# Mutations in a minibinder designed against an allene oxide cyclase barrel-like protein

The target was an allene oxide cyclase barrel-like domain-containing protein from Pseudonocardiaceae.

Target sequence: MTAENSGYATGTVEIVSYQDNRLGPADPSGIELLYTITEFQYTGGMDGRGYHVYIQRVHSDTGPFRVMARVVGSLGGRSGTFVTEGTGTRRPTGPVDVDWHIVEGSGTGELTGATGSGTVTTTDDGVVRYTLSYQLPQGRSTVTSSWGGG

Starting binder: MDWENIDLKAMSKEEVLKARKELAKEYEEVREEAKKSNDPDLKKRIKLLAQLLYEARTVLIMHYAKERR

The predicted pose of the binder on its target:
Amino acid sequence: MTAENSGYATGTVEIVSYQDNRLGPADPSGIELLYTITEFQYTGGMDGRGYHVYIQRVHSDTGPFRVMARVVGSLGGRSGTFVTEGTGTRRPTGPVDVDWHIVEGSGTGELTGATGSGTVTTTDDGVVRYTLSYQLPQGRSTVTSSWGGG
Amino acid sequence: MDWENIDLKAMSKEEVLKARKELAKEYEEVREEAKKSNDPDLKKRIKLLAQLLYEARTVLIMHYAKERR
């Protein structure tokens, strides 16, 4: 018998590195494709390293982007890896929100079966914070009705 | 202001914060002017200012991370 285990992780993000590039040549449409390789260090309810790629379509100064990443570390004190994907809109001013989720089936180790979703927010002054509401299946547990006496 | 010669990565956190405020102010002014005009020079200016605002945010994230360590 197993029980679901839900949690809510929050914390901060540091940039370890980033590389921003144009994908292909400019053309008369005025649309640019950019990709950004970013490595993040997560602290808080998630504790680990994230390896991110952003792909964005920019027309003039703003545009939608998508991100995919692998996180290596811990979530709620459980160790493993998982993949996330997310979306947002890049803009020069104001907070930028990324809506993200754990890709189903991507968890490894103690994070096998993890699911979840949340937001990453970057403010104009460079503060990056995240939230992640997550669910982990219990690995092995017959916990509630059979523990008595023993 | 002459933004083409600025090096945000060489600035202190406080200098970047000040530059970002000035960049943001001009960016909004040029965007509002561009709503009234199809001047391609305004569009080029918007693009330059946006690129610098993006760079400024990245530099500020790096400064903030150093301060937490």

All structures and binding effects described here were predicted by computer, not measured experimentally.

## Mutant 1

Mutating the binder's Tyr27, Tyr64 and Arg68 to Glu put it far behind the incumbent, initially the starting design, in the prediction. Tyr27, in helix 1, had hydrogen-bonded to the target's Asp61, while in helix 2 Tyr64 had touched target Val127 and Arg68 had hydrogen-bonded to target Thr12. No reliable complex emerged, perhaps because the acidic site repelled added carboxylates.

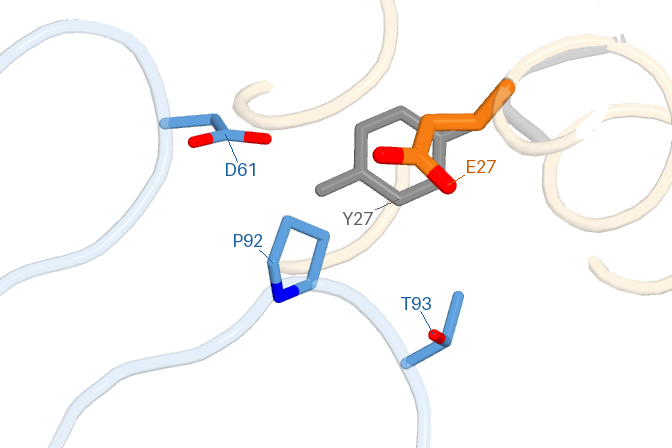
Tyr27 to Glu, overlaid on the incumbent's pose near target Asp61, Pro92 and Thr93, with the old side chain gray, the new orange and target residues blue. In every panel, a dashed line is a polar contact in that particular model; the text counts only contacts that most of the models share.

## Mutant 2

Ala50 to Trp with Leu60 to Glu greatly impaired predicted binding. In helix 2, Ala50 had nestled against the target's Asp61 and Pro92, and Leu60 against its Asp125. The new pose was uncertain, but crowding and charge repulsion, respectively, were plausible causes.

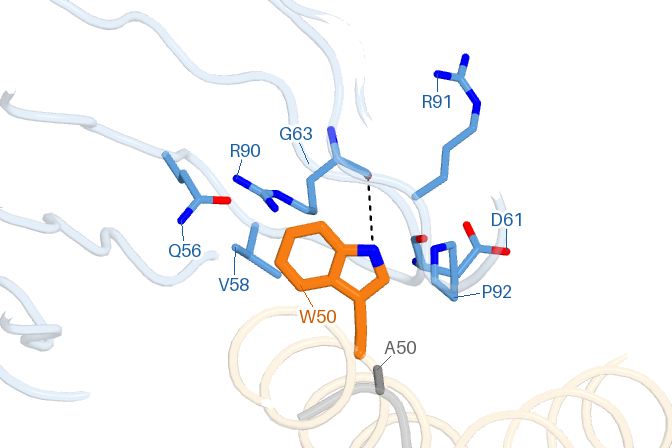
Ala50 to Trp near target Asp61 and Pro92.

## Mutant 3

Computed binding fell sharply with Arg20 to Asp and Arg68 to His. Arg20, in helix 1, had formed a salt bridge with the target's Asp124, which an aspartate might repel. Histidine also shortened the side chain that had reached target Thr12. Neither explanation could be checked without a dependable pose.

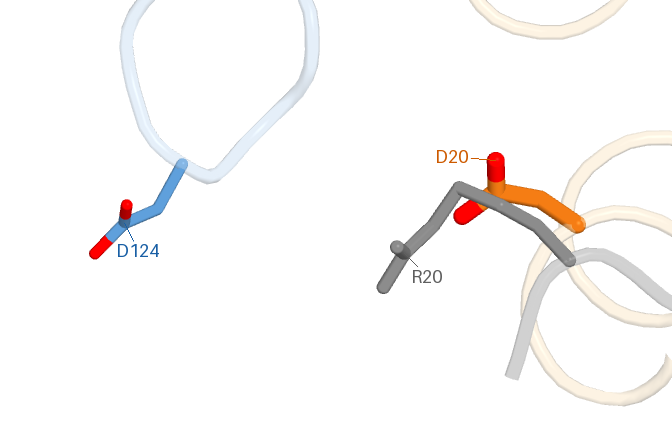
Arg20 to Asp near target Asp124.

## Mutant 4

Leu53 to Phe with Arg68 to Glu gave a large predicted loss and no trustworthy pose. Leu53, in helix 2, had rested on the target's Pro92 and Thr93, where a rigid ring may fit poorly. Glu68 again put negative charge near target Glu14.

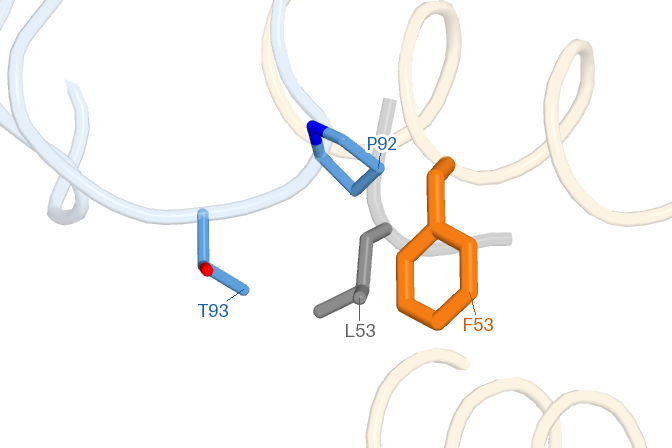
Leu53 to Phe near target Pro92 and Thr93.

## Mutant 5

With Arg57 to Gly and Ile61 to Val, both in helix 2, predicted affinity was much lower. Arg57 had linked the target's Arg91 and Pro92 backbone to its Asp124, and Ile61 had covered target Ile15, Thr122, Gly126 and Val128. Trimming both probably hollowed out the interface, although the mutant could not be placed reliably.

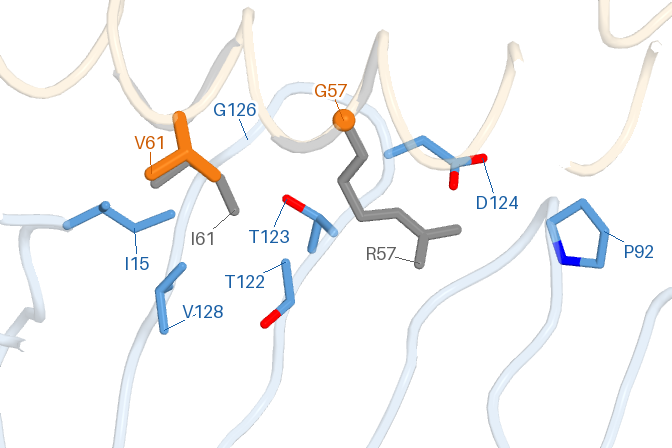
Arg57 to Gly and Ile61 to Val, overlaid on the incumbent's pose near target Ile15, Pro92, Asp124 and Val128.

## Mutant 6

The mutant combining Glu28 to Arg and Arg68 to Trp came out far behind in the prediction. Glu28, in helix 1, had hydrogen-bonded to the target's Thr93, and Arg68 to its Thr12. Either polar contact may have been disrupted, but the binding mode was unresolved.

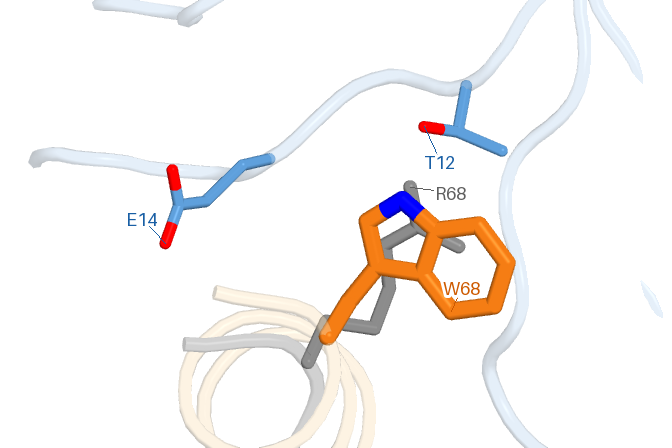
Arg68 to Trp near target Thr12 and Glu14.

## Mutant 7

Arg57 to Lys and Arg69 to Lys produced a large predicted loss, with no convincing pose. The terminal Arg69 had paired with the target's Glu14. Both charges were preserved, but lysine may have been unable to reproduce Arg57's simultaneous bonds to the target's backbone and Asp124.

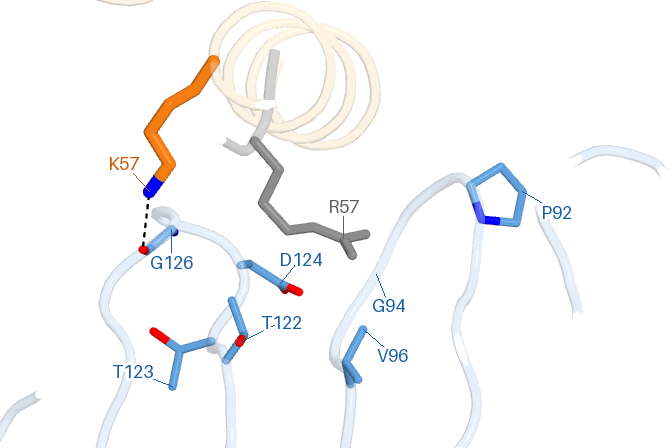
Arg57 to Lys near target Pro92, Thr122 and Asp124.

## Mutant 8

Computed binding went down with Lys47 to Ser and Leu53 to Ile, both in helix 2. Serine could not replace Lys47's salt bridge with the target's Glu32, and isoleucine reshaped the side chain facing target Pro92. The pose was too uncertain to distinguish these explanations.

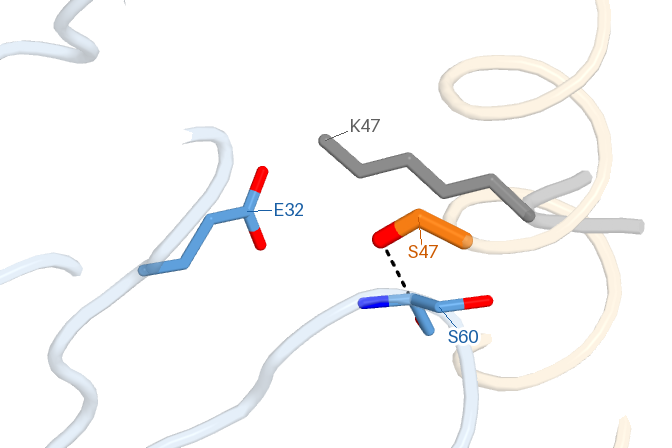
Lys47 to Ser near target Glu32 and Ser60.

## Mutant 9

Thr58 to Ile with Met62 to Asn, both in helix 2, was predicted to improve binding, and this mutant became the incumbent. Thr58 had touched the target's Tyr18, whereas isoleucine also reached its Ile15. Asn62 only grazed Ile15, against which methionine had packed. Better hydrophobic coverage from position 58 may explain the gain, though neither mutation was tested alone.

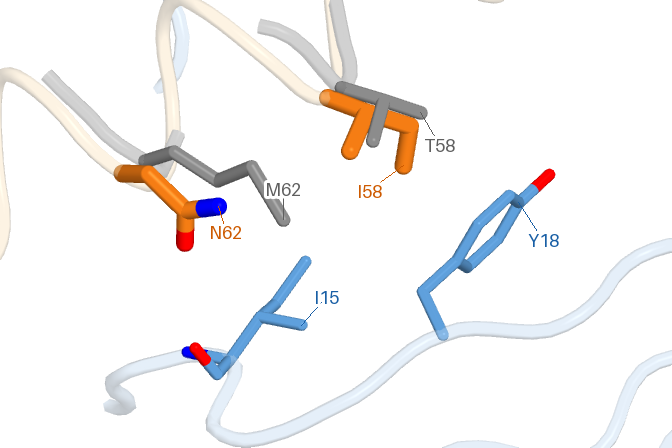
Thr58 to Ile and Met62 to Asn near target Ile15 and Tyr18.

## Mutant 10

Predicted affinity was far lower after Tyr54 to Glu, Leu60 to Thr and Asn62 to Trp. Tyr54, in helix 2, had lain along the target's Arg90 to Pro92 and hydrogen-bonded to its Asp61 backbone. Losing that ring was a plausible cause, but no credible pose emerged, and reduced packing at 60 or bulk at 62 may have contributed.

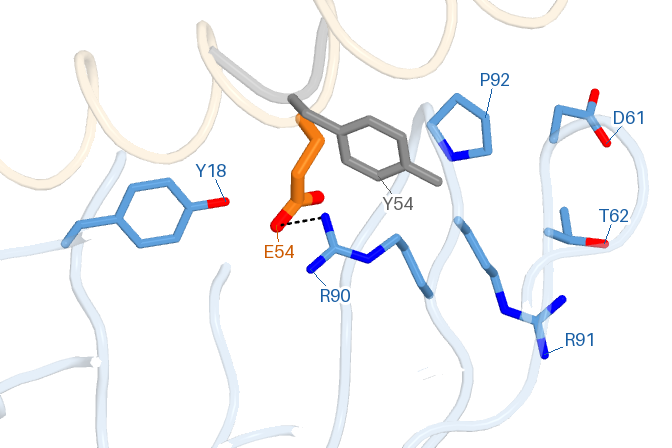
Tyr54 to Glu near target Asp61, Arg90, Arg91 and Pro92.

## Mutant 11

Lys36 to Arg, Asn38 to Gly and Tyr64 to Asn together came out ahead in the prediction and were carried forward. Positions 36, in helix 1, and 38, in the following loop, made no persistent target contact. Asn64 exchanged tyrosine's contacts with the target's Val127 and Arg129 for hydrogen bonds to its Asp125 and Gly126 backbone. A short amide may suit that exposed backbone, although the other mutations could have helped indirectly.

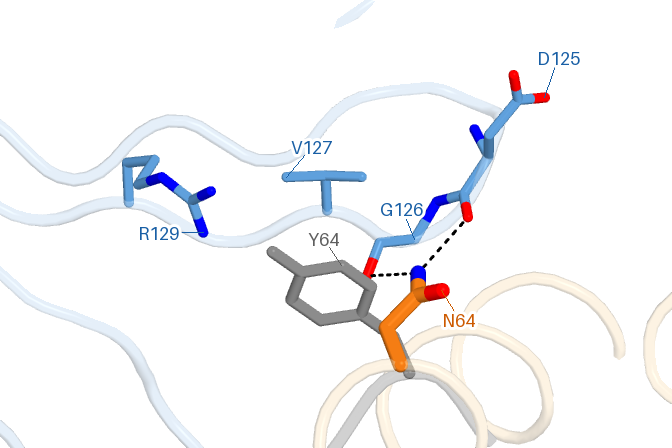
Tyr64 to Asn near target Asp125, Gly126, Val127 and Arg129.

## Mutant 12

Ile61 to Met alone raised computed binding and gave a new incumbent. Methionine touched the same target residues, Ile15, Thr122, Gly126 and Val128, so its flexible chain may simply have fitted them better. Elsewhere, binder Tyr27 and Arg31 gained polar contacts with target Asp61, while some others, including binder Arg69's salt bridge with target Glu14, disappeared.

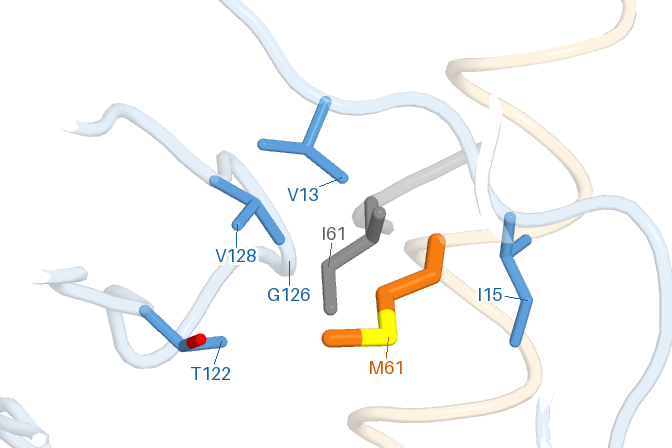
Ile61 to Met near target Ile15, Thr122, Gly126 and Val128.

## Mutant 13

Ala50 to Ile, Met61 to Tyr and Arg68 to His were predicted to impair binding severely. Ile50 kept alanine's partners, but Tyr61 lost the target's Thr122 and Gly126, suggesting a poorer fit. His68 gave up the salt bridge that arginine had by then formed with target Glu14.

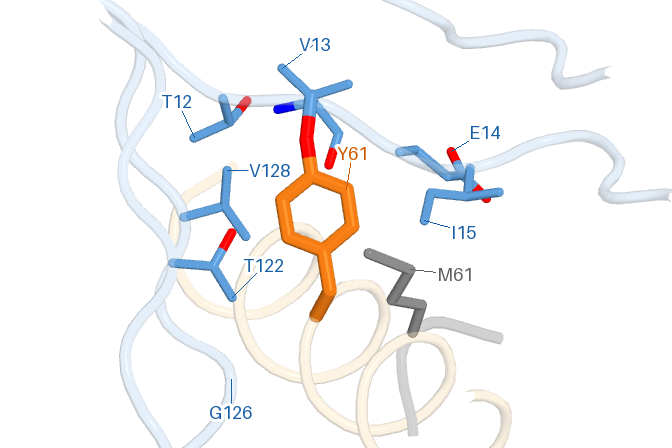
Met61 to Tyr near target Ile15, Thr122, Gly126 and Val128.

## Mutant 14

A large predicted loss followed Ala50 to Tyr, Arg57 to Asn and Ile58 to Val, leaving the pose undetermined. Tyrosine may have crowded the target's Pro92, asparagine could not form a salt bridge with its Asp124, and valine offered less surface to its Ile15 and Tyr18.

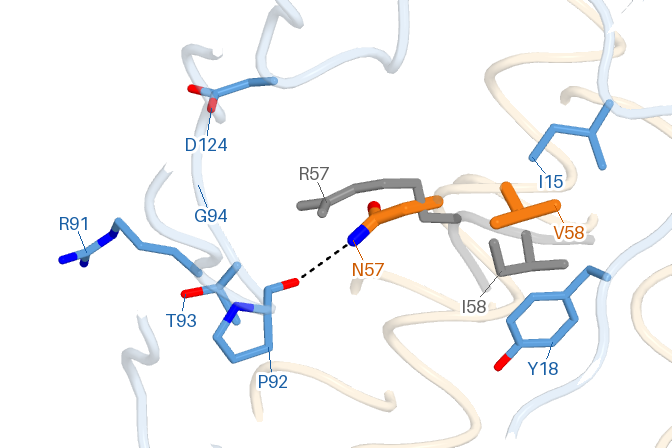
Arg57 to Asn and Ile58 to Val near target Ile15, Tyr18, Pro92 and Asp124.

## Mutant 15

Computed binding dropped steeply with Leu53 to Ile and Arg57 to Phe. Ile53 still touched the target's Pro92. Phe57 packed against target Thr122, Gly126 and Val128 but lost arginine's hydrogen bonds and salt bridge, and binder Met61 lost contact with target Thr122. Hydrophobic packing apparently could not replace the polar network.

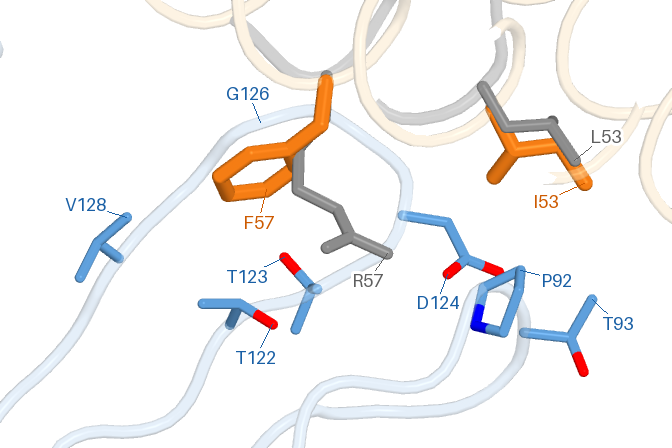
Arg57 to Phe and Leu53 to Ile near target Pro92, Thr122, Asp124 and Val128.

## Mutant 16

Arg20 to Gly with Asn62 to Glu left predicted affinity essentially unchanged, and the incumbent stayed. Glycine abandoned every contact with the target's Asp124, while Glu62, like asparagine, only brushed its Ile15. Arg20's salt bridge therefore seemed dispensable here, perhaps because Arg57 also engaged that aspartate.

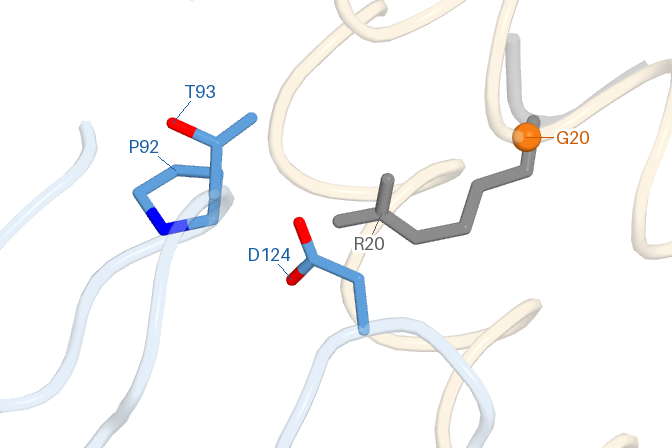
Arg20 to Gly near target Asp124.

## Mutant 17

Ile46 to Val, Ala50 to Gly and Ala65 to Lys, all in helix 2, came out behind in the prediction. Val46 and Gly50 largely lost their packing on the target's Asp61, and Gly50 on its Pro92 as well. Lys65 reached target Glu14 and the Ile15 backbone, but apparently did not compensate.

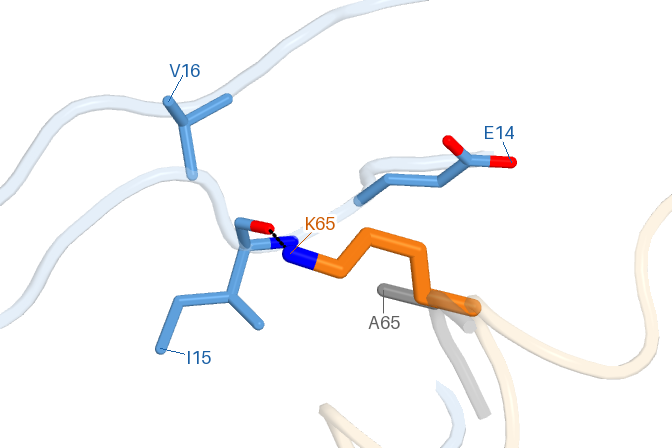
Ala65 to Lys near target Glu14 and Ile15.

## Mutant 18

Computed binding held about level with Asp7 to Asn and Arg68 to Lys, so neither was adopted. Position 7, in a loop, stayed off the interface. Lys68 kept the salt bridge with the target's Glu14 and hydrogen-bonded to its Thr12, suggesting that either long cationic side chain suffices.

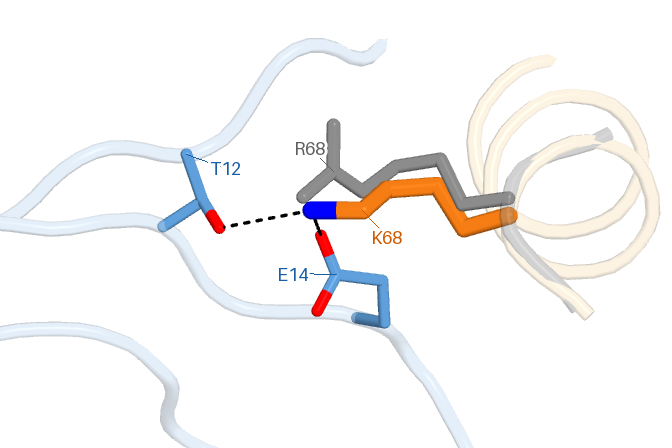
Arg68 to Lys near target Thr12 and Glu14.

## Mutant 19

Arg20 to Lys, Leu53 to Lys and Leu60 to Phe caused a large predicted loss, without a reliable pose. Since glycine had been tolerated at 20, likelier causes were a charge against the target's Pro92 or a bulky ring against its Asp125.

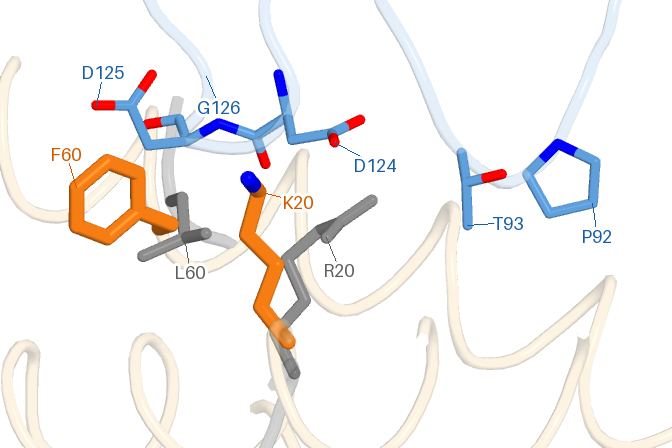
Arg20 to Lys and Leu60 to Phe, overlaid on the incumbent's pose near target Asp124 and Asp125.

## Final design and the target's preferences

The best design was mutant 12, which came out far ahead of the start in the prediction. It carried Lys36 to Arg, Asn38 to Gly, Thr58 to Ile, Ile61 to Met, Met62 to Asn and Tyr64 to Asn.

Final binder: MDWENIDLKAMSKEEVLKARKELAKEYEEVREEAKRSGDPDLKKRIKLLAQLLYEARIVLMNHNAKERR

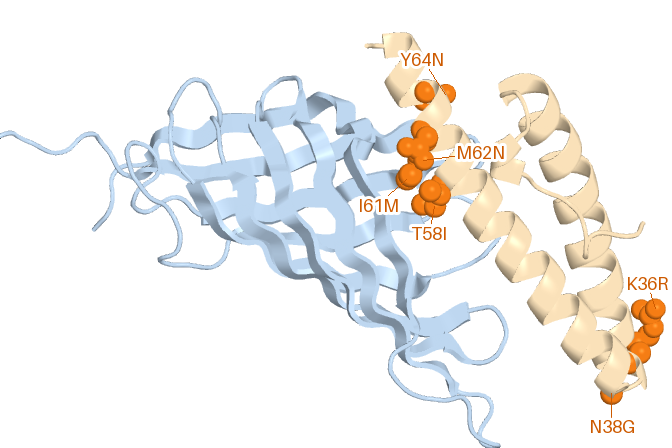
The final complex, with the target pale blue, the binder pale orange and side chains differing from the start as orange spheres.

The predictions favored an interface carried mainly by helix 2. Ile58 and Met61 supplied aliphatic packing around the target's Ile15, Tyr18 and Val128. Small Ala50, Leu53 and aromatic Tyr54 met target Pro92, supported by Tyr27 from helix 1, while Leu60 lay against target Asp125. Arg57 joined the target's loop backbone to its Asp124, Asn64 bonded to the target's backbone, and Arg or Lys at 68 paired with target Glu14. Positions 20 and 62 appeared more permissive.

The predictions disfavored replacing Arg57, Leu53 or Leu60, enlarging or shrinking Ala50, putting a ring at 61, removing the positive charge at 68, and placing acids opposite the target's carboxylates. These cautions rest on combined mutations, and only Ile61 to Met was assessed alone.